# Mutating a nanobody against a Knr4/Smi1-like protein

The target was the Knr4/Smi1-like domain-containing protein of Leptospira interrogans.

Target sequence: MNITNIFKNVWTIQPGTNLNTIQKIESIFKVTFPEDYKQILLWSNGGEGKVGNRYLSLWKIEELVQFNEDYQIKKYIPEIVSIGTDGGEFCYAFDYRNNSNIPNFIEVPLGDLDSNSIVTLGDKMTLVLQTWIHF

Starting nanobody, numbered sequentially along the chain: QVQLVESGGGLVQPRGSLRLSCAASGFTISRYIMSWYRQAPGKEREMVSTIGRYGSYTNYSDSVKGRFTISRDNAKNTVYLHMNSLKPEDTAVYYCNANRLRGGPWGQGTQVTVSS

Modelled complex:
């Protein structure tokens, strides 16, 4: 899937990062990030835009550690890695509870950081995002 | 220390205008989605407006859409709310906040009173 189709004319593009920076953050979290998310980071390290009817704000890869601390994700659900927010009540994250190499893409309410409040959106971030732009 | 200071409120006539400011210190707003909230006496705090980190996305509650404009100046570490066509229903204490951080900083707010 071509990243430009998902983000065409809607994304505030940032300079991309590199694989070494991504790998450093993976080692801190002790996970492997999905390939589609890595391709997004290499193209645009963070950014924001309205994808379909949803606002999406993705953090820079270097900011993930601090934002997961700031939002208390690590404290309440250490098995997920949040990568951004909807600018309101929810964060978007990768859920590594079952596998540190193959996560689901999820949302969880920032006001109720509990594993029972996790909503699984799908197993591929870019496929989920694609469903947002087809409606 | 991390601090948000709201200012620019006051007493205003119906259909009047005000410009609120939210100055941040101890952190830079450039990393954060910023929002304005308001709280009238005896009511829950409600979101008024949100502006994206890069300024390309804005959102407004239905009650203020078309009348209020949010903006940010990252160089001055400040967020603004320009309020036009004010109504008595807009009377409230107005607060800014950084992306609804848990335990995040809230200031004392700035009072807006629209005479009836």
């Amino acid at each position: 899937m071509n990243i430009t189709n998902i983000f065409k004319n809607v994304w505030t593009i940032q300079p991309g990062t590199n694989l070494n920076t991504i790998q450093k953050i993976e080692s801190i979290f002790k996970v492997t990030f999905p390939e589609d998310y890595k391709q997004i980071l290499l193209w645009s390290n963070g950014g924001e835009g309205k994808v379909g009817n949803r606002y999406l704000s993705l953090w820079k890869i270097e900011e993930l550690v601090q934002f997961n601390e700031d939002y208390q994700i690590k404290k309440y659900i250490p098995e997920i890695v949040s990568i951004g927010t909807d600018g309101g009540e929810f964060c978007y994250a990768f859920d590594y509870r079952n596998n540190s190499n193959i996560p689901n893409f999820i949302e969880v309410p920032l006001g109720d950081l509990d594993s029972n409040s996790i909503v699984t959106l799908g197993d591929k971030m870019t496929l989920v995002l694609q469903t947002w732009i087809h409606f | 220390q991390v601090q948000l200071v709201e200012s620019g409120g006051g007493l205003v006539q119906p259909r009047g205008s005000l410009r609120l400011s939210c100055a941040a210190s101890g952190f830079t707003i450039s990393r954060y989605i910023m929002s304005w909230y308001r709280q009238a006496p005896g009511k829950e705090r409600e979101m008024v407006s949100t502006i994206g980190r890069y300024g390309s996305y804005t959102n407004y509650s239905d009650s203020v859409k078309g009348r209020f404009t949010i903006s940010r100046d990252n160089a001055k570490n400040t967020v603004y709310l320009h309020m036009n066509s004010l109504k008595p229903e807009d009377t409230a204490v107005y607060y800014c906040n950084a992306n609804r951080l848990r335990g995040g900083p809230w200031g004392q707010g700035t009072q807006v009173t629209v005479s009836s």

All structures and outcomes here are in silico predictions, with binding judged by a model's assessment of the interface rather than measured.

## 1. Y54L, G55K, Y57L and L101I

The first mutant combined Y54L, G55K and Y57L in CDR2 with L101I in CDR3, and it ranked far worse than the starting nanobody. Originally, binder Tyr54 lay against target Thr12, Gln14, Gly47 and Glu48, and binder Gly55 grazed Glu48. Binder Tyr57 rested on target Tyr55, and binder Leu101 on target Tyr71.

The mutant could not be placed reliably on the target, so its contacts were unknown. Removing two aromatic rings may have cost packing, but no single mutation could be blamed. The starting nanobody remained the working design.

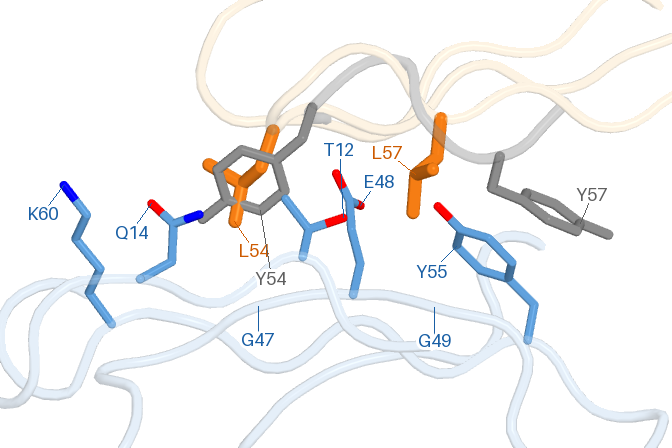
Y54L and Y57L near target Thr12, Gln14, Glu48 and Tyr55, with old side chains in gray, new ones in orange and target residues in blue. In every panel, a dashed line is a polar contact in that particular model; some don't hold up in repeat predictions, and the text doesn't count them.

## 2. I33N, T50R, Y54W and N99M

Together, I33N, T50R, Y54W and N99M gave a better predicted binder. In CDR1, Ile33 had leaned on target Tyr55 and Gly87, whereas Asn33 kept the Gly87 contact and hydrogen-bonded to target Ser57. In CDR2, Thr50 had scarcely reached the target, but the longer, positive Arg50 lay against target Gly88 and formed a salt bridge with Glu89. Binder Trp54 covered the same patch as the tyrosine and extended to target Gly46 and Lys60.

In CDR3, Met99 exchanged the asparagine's hydrogen bonds to target Tyr71 for packing against Glu89 and Leu110. The binder's framework Tyr37 also gained a hydrogen bond to target Glu89. Any of these changes could have contributed, and all four mutations entered the working design.

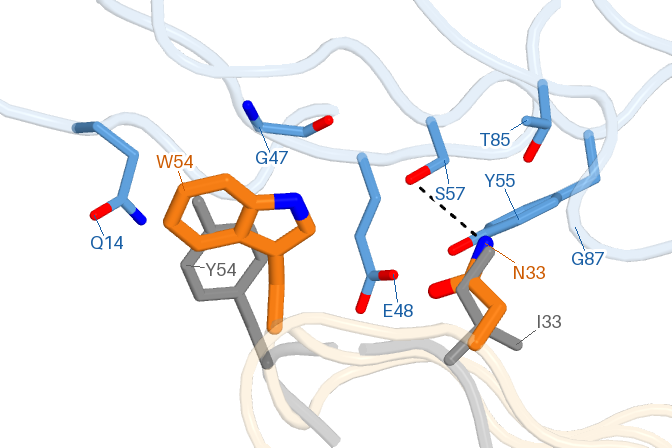
Y54W and I33N with target Gln14, Gly47, Glu48, Tyr55, Ser57 and Gly87.

## 3. S56T

Predicted affinity was much lower with S56T in CDR2. Binder Ser56 had hydrogen-bonded to target Thr12 and Glu48, and threonine kept those bonds while adding packing against Thr12. Elsewhere, however, binder Tyr32, Asn33 and Met99 lost their packing against target Tyr71, Gly87 and Glu89, respectively. The extra methyl group may have shifted how the nanobody sat, although the local contacts did not explain so large a drop. Ser56 was kept.

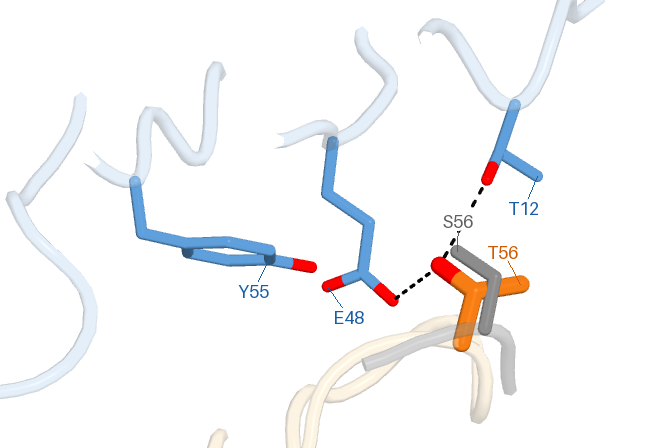
S56T beside target Thr12, Glu48 and Tyr55.

## 4. L101N

The CDR3 mutation L101N left the ranking essentially unchanged. Leucine and asparagine both rested against target Gln72, which suggested that this contact did not require a hydrophobic side chain. The working design retained Leu101.

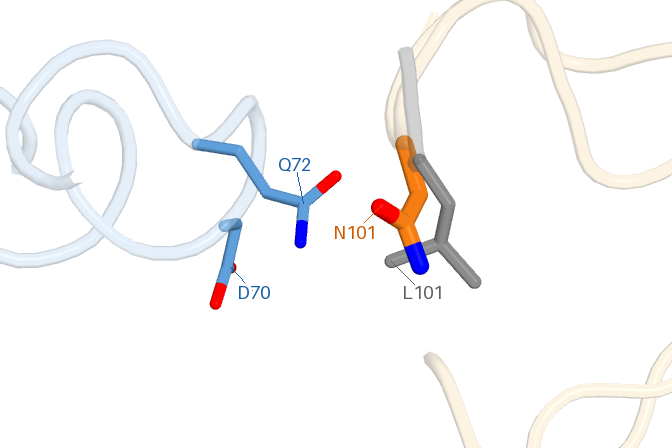
L101N beside target Asp70 and Gln72.

## 5. Y32F, N33A, S56V and M99Q

A mutant carrying Y32F, N33A, S56V and M99Q was a far poorer predicted binder, and it yielded no trustworthy model of the complex. The first three mutations removed polar groups from binder residues that had made hydrogen bonds: Tyr32 to target Asp70, Asn33 to target Ser57, and Ser56 to target Thr12 and Glu48. The fourth put an amide where methionine had met target Glu89 and Leu110. The combined loss of hydrogen bonds was a plausible cause, and the set was discarded.

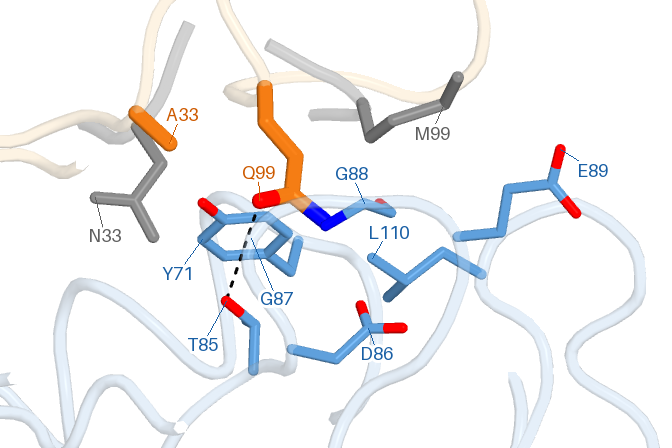
M99Q and N33A with target Tyr71, Gly87, Glu89 and Leu110.

## 6. S35K, R50E, G55A and R100T

The combination of S35K, R50E, G55A and R100T was computed to be strongly unfavorable. Binder Arg50 and Arg100 had formed salt bridges with target Glu89 and Asp70, but Glu50 hardly reached the target and Thr100 made no lasting contact. Binder Ala55 lacked the glycine's backbone hydrogen bond to target Glu48.

Binder Lys35 did bond to the backbone of target Gly87, which the serine had only brushed. That gain was probably too small to offset taking arginines away from acidic partners, though the effects were not separated. None of the mutations was kept.

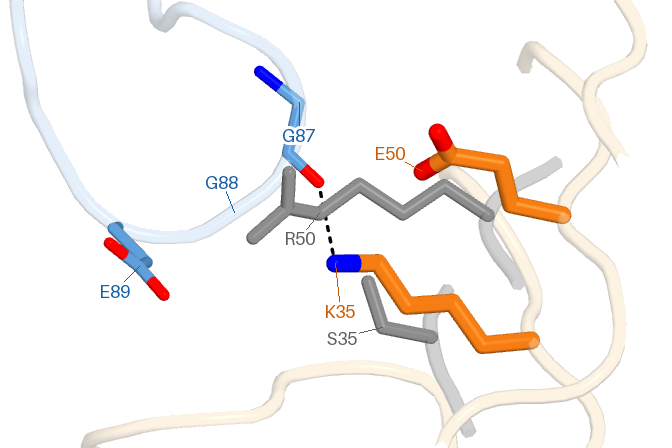
R50E and S35K near target Gly87, Gly88 and Glu89.

## 7. N33I

Restoring the original CDR1 residue with N33I lowered predicted affinity. Isoleucine still touched target Gly87 but could not form the asparagine's hydrogen bond to Ser57. Binder Trp54 also lost its packing against target Gly46 and its bond to the Gly47 backbone. Because this reversion isolated one mutation from mutant 2, it showed that Asn33 contributed in this background, probably by offering a polar group to a polar surface. Asn33 stayed.

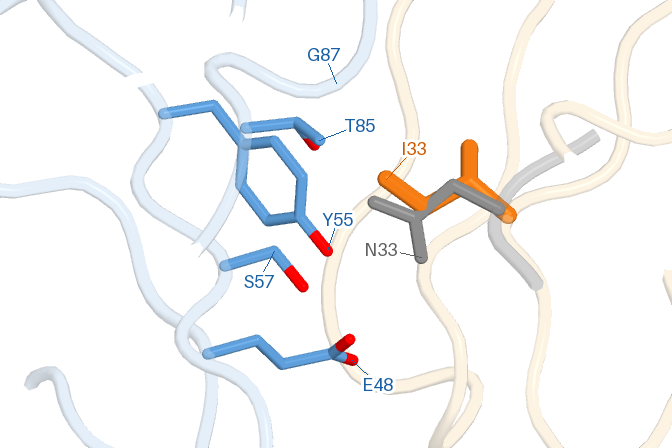
N33I among target Tyr55, Ser57, Thr85 and Gly87.

## 8. N33D, S56K, R100G and G103Q

With N33D, S56K, R100G and G103Q, the nanobody ranked worse. Binder Asp33 hydrogen-bonded to target Thr85 instead of Ser57. Binder Lys56 kept the backbone bond to target Glu48 but lost the bonds made by the serine hydroxyl. In CDR3, Gly100 gave up the salt bridge to target Asp70, while position 103 remained at the fringe of the interface. The lost polar contacts may account for the decline, and the working design was unchanged.

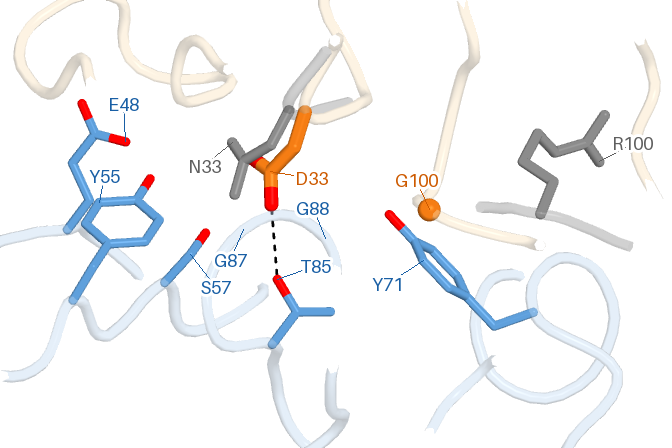
N33D and R100G with target Ser57, Tyr71, Thr85, Gly87 and Gly88.

## 9. L101M

L101M produced a poorer predicted binder. Leucine had rested against target Gln72, whereas the more flexible methionine found no stable partner. Binder Tyr32 also lost contact with target Tyr71, and binder Tyr37 and Met99 lost interactions with target Glu89. A longer nonpolar chain appeared to offer nothing here, so it was not adopted.

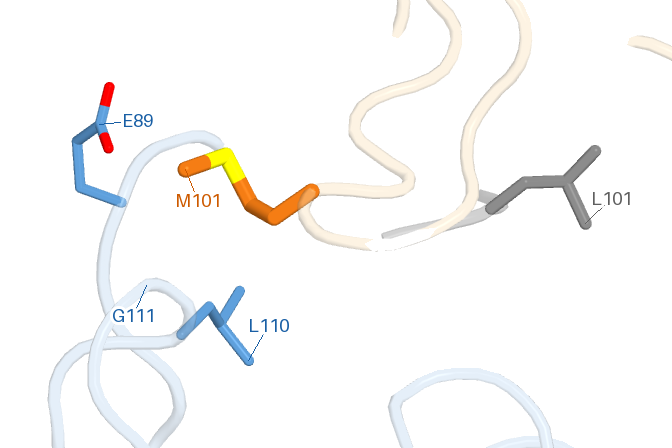
L101M, with the old binder laid onto the new pose, near target Glu89, Leu110 and Gly111.

## 10. R50K, R53V, G55A and A98V

Introducing R50K, R53V, G55A and A98V made the design rank much worse, and its position on the target became uncertain. In the working design, binder Arg50 and Arg53 paired with target Glu89 and Glu63, binder Gly55 bonded through its backbone to target Glu48, and binder Ala98 just grazed target Tyr71. Lysine preserved the charge at position 50, but valine could form no salt bridge at 53. Without dependable contacts the cause remained unresolved, and all four were dropped.

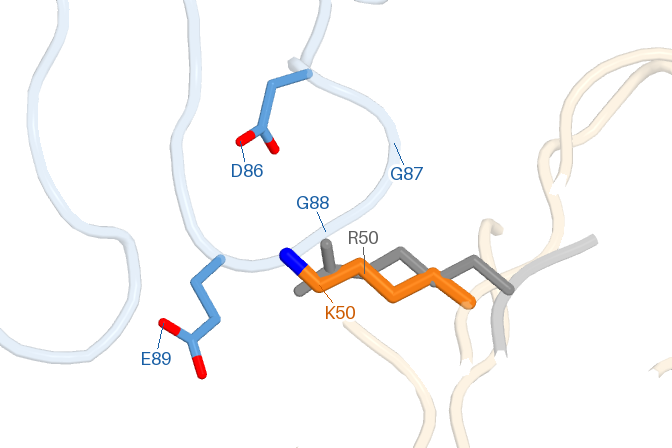
R50K near target Asp86, Gly87, Gly88 and Glu89.

## 11. R31L, N33I, R50T and S56V

Predicted affinity was lower for the mutant with R31L, N33I, R50T and S56V. Binder Leu31 and Thr50 made only glancing contacts where the arginines had formed salt bridges with target Glu63 and Glu89. Binder Ile33 lost the hydrogen bond to target Ser57. Binder Val56 sat against target Thr12 and bonded to Glu48 only through its backbone. Each mutation removed a charged or polar interaction, which likely explained the result collectively. The working design stood.

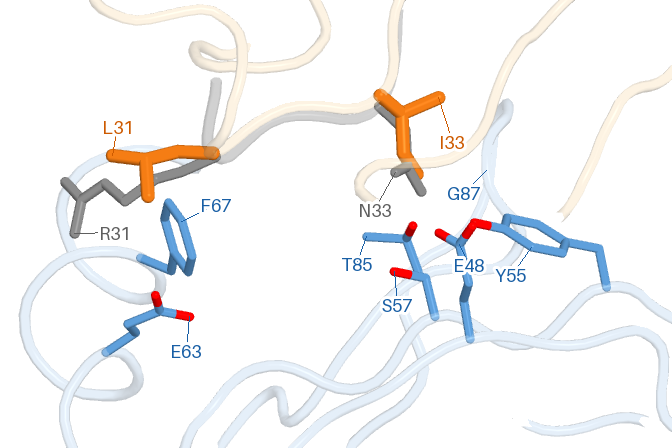
N33I and R31L with target Ser57, Glu63, Phe67 and Gly87.

## 12. L101R

L101R was computed to be favorable. Where leucine had touched only target Gln72, arginine lay against both Tyr71 and Gln72 and hydrogen-bonded to the backbone of Asp70. Elsewhere, binder Asn33 gained a bond to target Tyr55 and binder Arg50 added packing against target Gly87 and Glu89, although binder Tyr57 lost a backbone bond to target Glu48.

Polarity alone had made no difference with asparagine, and the long, nonpolar methionine had ranked worse. Arginine may therefore have suited the site by combining reach with a hydrogen-bonding, positive tip. Arg101 joined the working design.

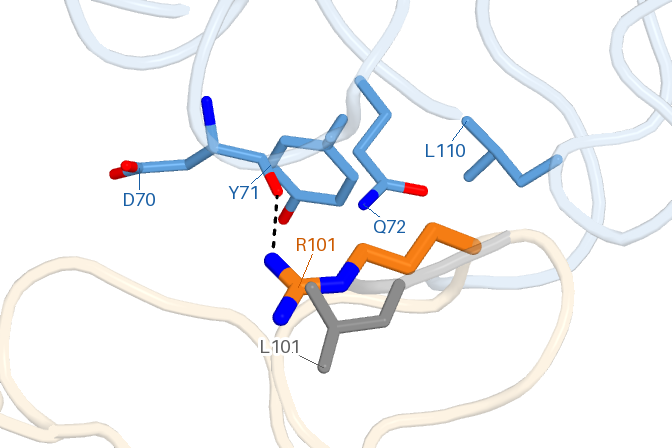
L101R beside target Asp70, Tyr71 and Gln72.

## 13. S56T

Tried in the working design that now carried Arg101, S56T ranked worse. Threonine again preserved the serine's hydrogen bonds to target Thr12 and Glu48 and added packing against Thr12. Binder Arg100 regained a salt bridge with target Asp70, but binder Asn33 and Arg50 lost the contacts they had just acquired. Losses away from the mutation in both backgrounds suggested that the branched side chain disturbed the wider fit. Serine was retained.

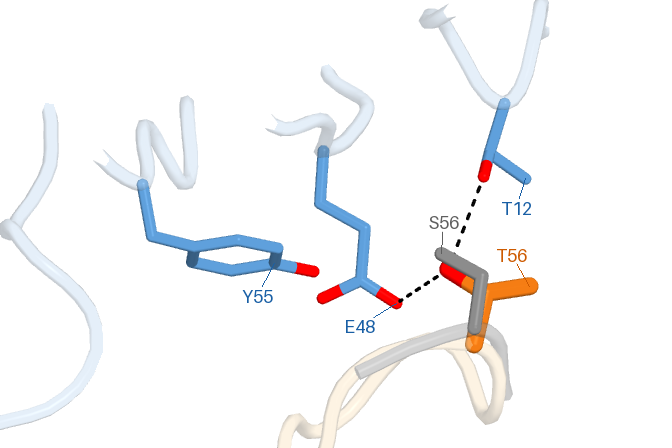
S56T with target Thr12, Glu48 and Tyr55.

## 14. R31E

Reversing a CDR1 charge with R31E gave a poorer predicted binder. Glutamate still lay against target Phe67, as arginine had, but the salt bridge to target Glu63 was gone. Since the packing survived, the penalty probably came from replacing an attractive charge pair with two negative groups. Arg31 remained in place.

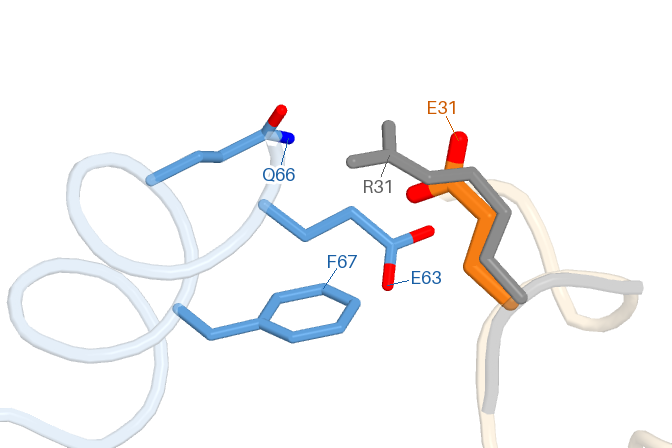
R31E near target Glu63, Gln66 and Phe67.

## 15. Y32K, S35D, Y57N and R102L

Y32K, S35D, Y57N and R102L together sharply lowered predicted affinity, leaving no reliable binding arrangement to inspect. Binder Tyr32 had engaged target Phe67, Asp70 and Tyr71, binder Tyr57 had rested on target Tyr55, and binder Ser35 had been marginal. Binder Arg102 had lain against target Tyr76 and bonded to the backbones of Leu110 and Leu113. Altering contact residues in all three CDRs may have removed too much support at once, and the mutant was set aside.

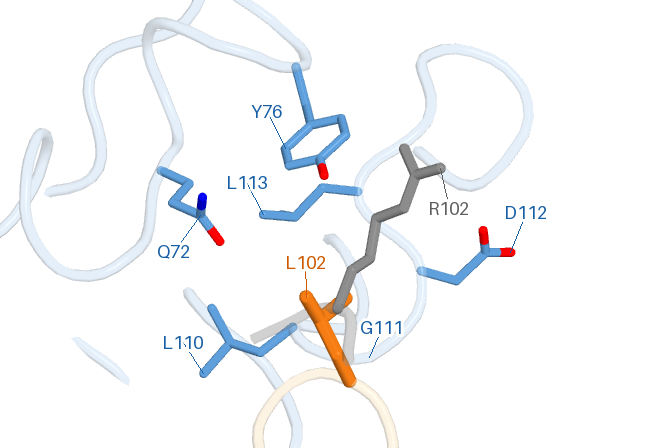
R102L near target Gln72, Tyr76, Leu110 and Leu113.

## 16. G52L

The CDR2 mutation G52L was computed to be highly unfavorable. Glycine had only skimmed target Glu48 and Tyr55, while leucine packed against Glu48. Neighboring hydrogen bonds rearranged, and binder Arg50 and Trp54 lost packing against target Glu89 and Thr12, respectively. Glycine's small size or backbone freedom may have let the loop settle onto the target, so its sparse contacts did not necessarily mean spare room. Gly52 was kept.

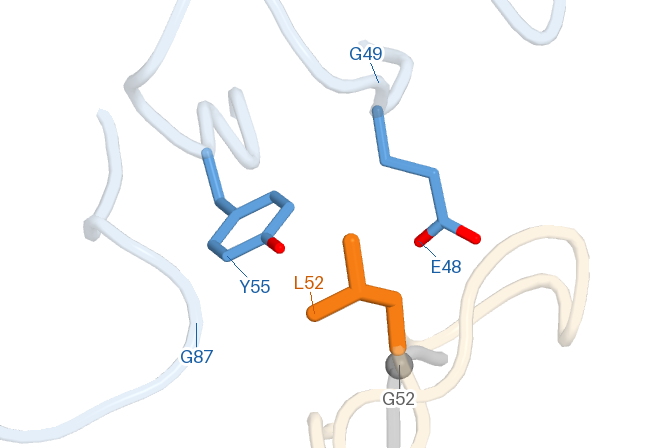
G52L among target Glu48, Gly49, Tyr55 and Gly87.

## The final design and what the target favors

The best design was mutant 12, carrying I33N, T50R, Y54W, N99M and L101R. It ranked far better than the starting nanobody, and its interface was predicted with moderate confidence.

Final sequence: QVQLVESGGGLVQPRGSLRLSCAASGFTISRYNMSWYRQAPGKEREMVSRIGRWGSYTNYSDSVKGRFTISRDNAKNTVYLHMNSLKPEDTAVYYCNAMRRRGGPWGQGTQVTVSS

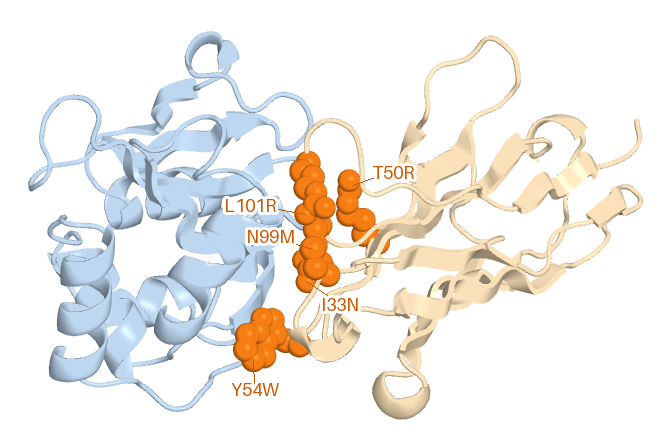
The whole final complex, with the target in pale blue, the binder in pale orange and side chains that differ from the start as orange spheres.

The predictions favored long, positive side chains facing the target's acidic residues. Binder Arg31 and Arg53 paired with target Glu63, binder Arg50 paired with target Glu89, and binder Arg101 reached the backbone of target Asp70 while covering Tyr71 and Gln72. Single mutations supported arginine at 31 and 101, whereas the evidence at 50 and 53 came from combinations.

Small residues were also favored: a hydrogen-bonding asparagine at binder position 33, glycine at 52, and an unbranched serine at 56 facing target Thr12 and Glu48. Aromatic binder residues Tyr32, Tyr37, Trp54 and Tyr57 supplied much of the modelled packing, and binder Arg102 held the target's Leu110 to Leu113 loop, though none of these was tested alone.

The predictions argued against a negative charge at binder position 31, isoleucine at 33, bulk at 52, branching at 56 and methionine at 101, and against removing several salt bridges, hydrogen bonds or aromatic contacts at once.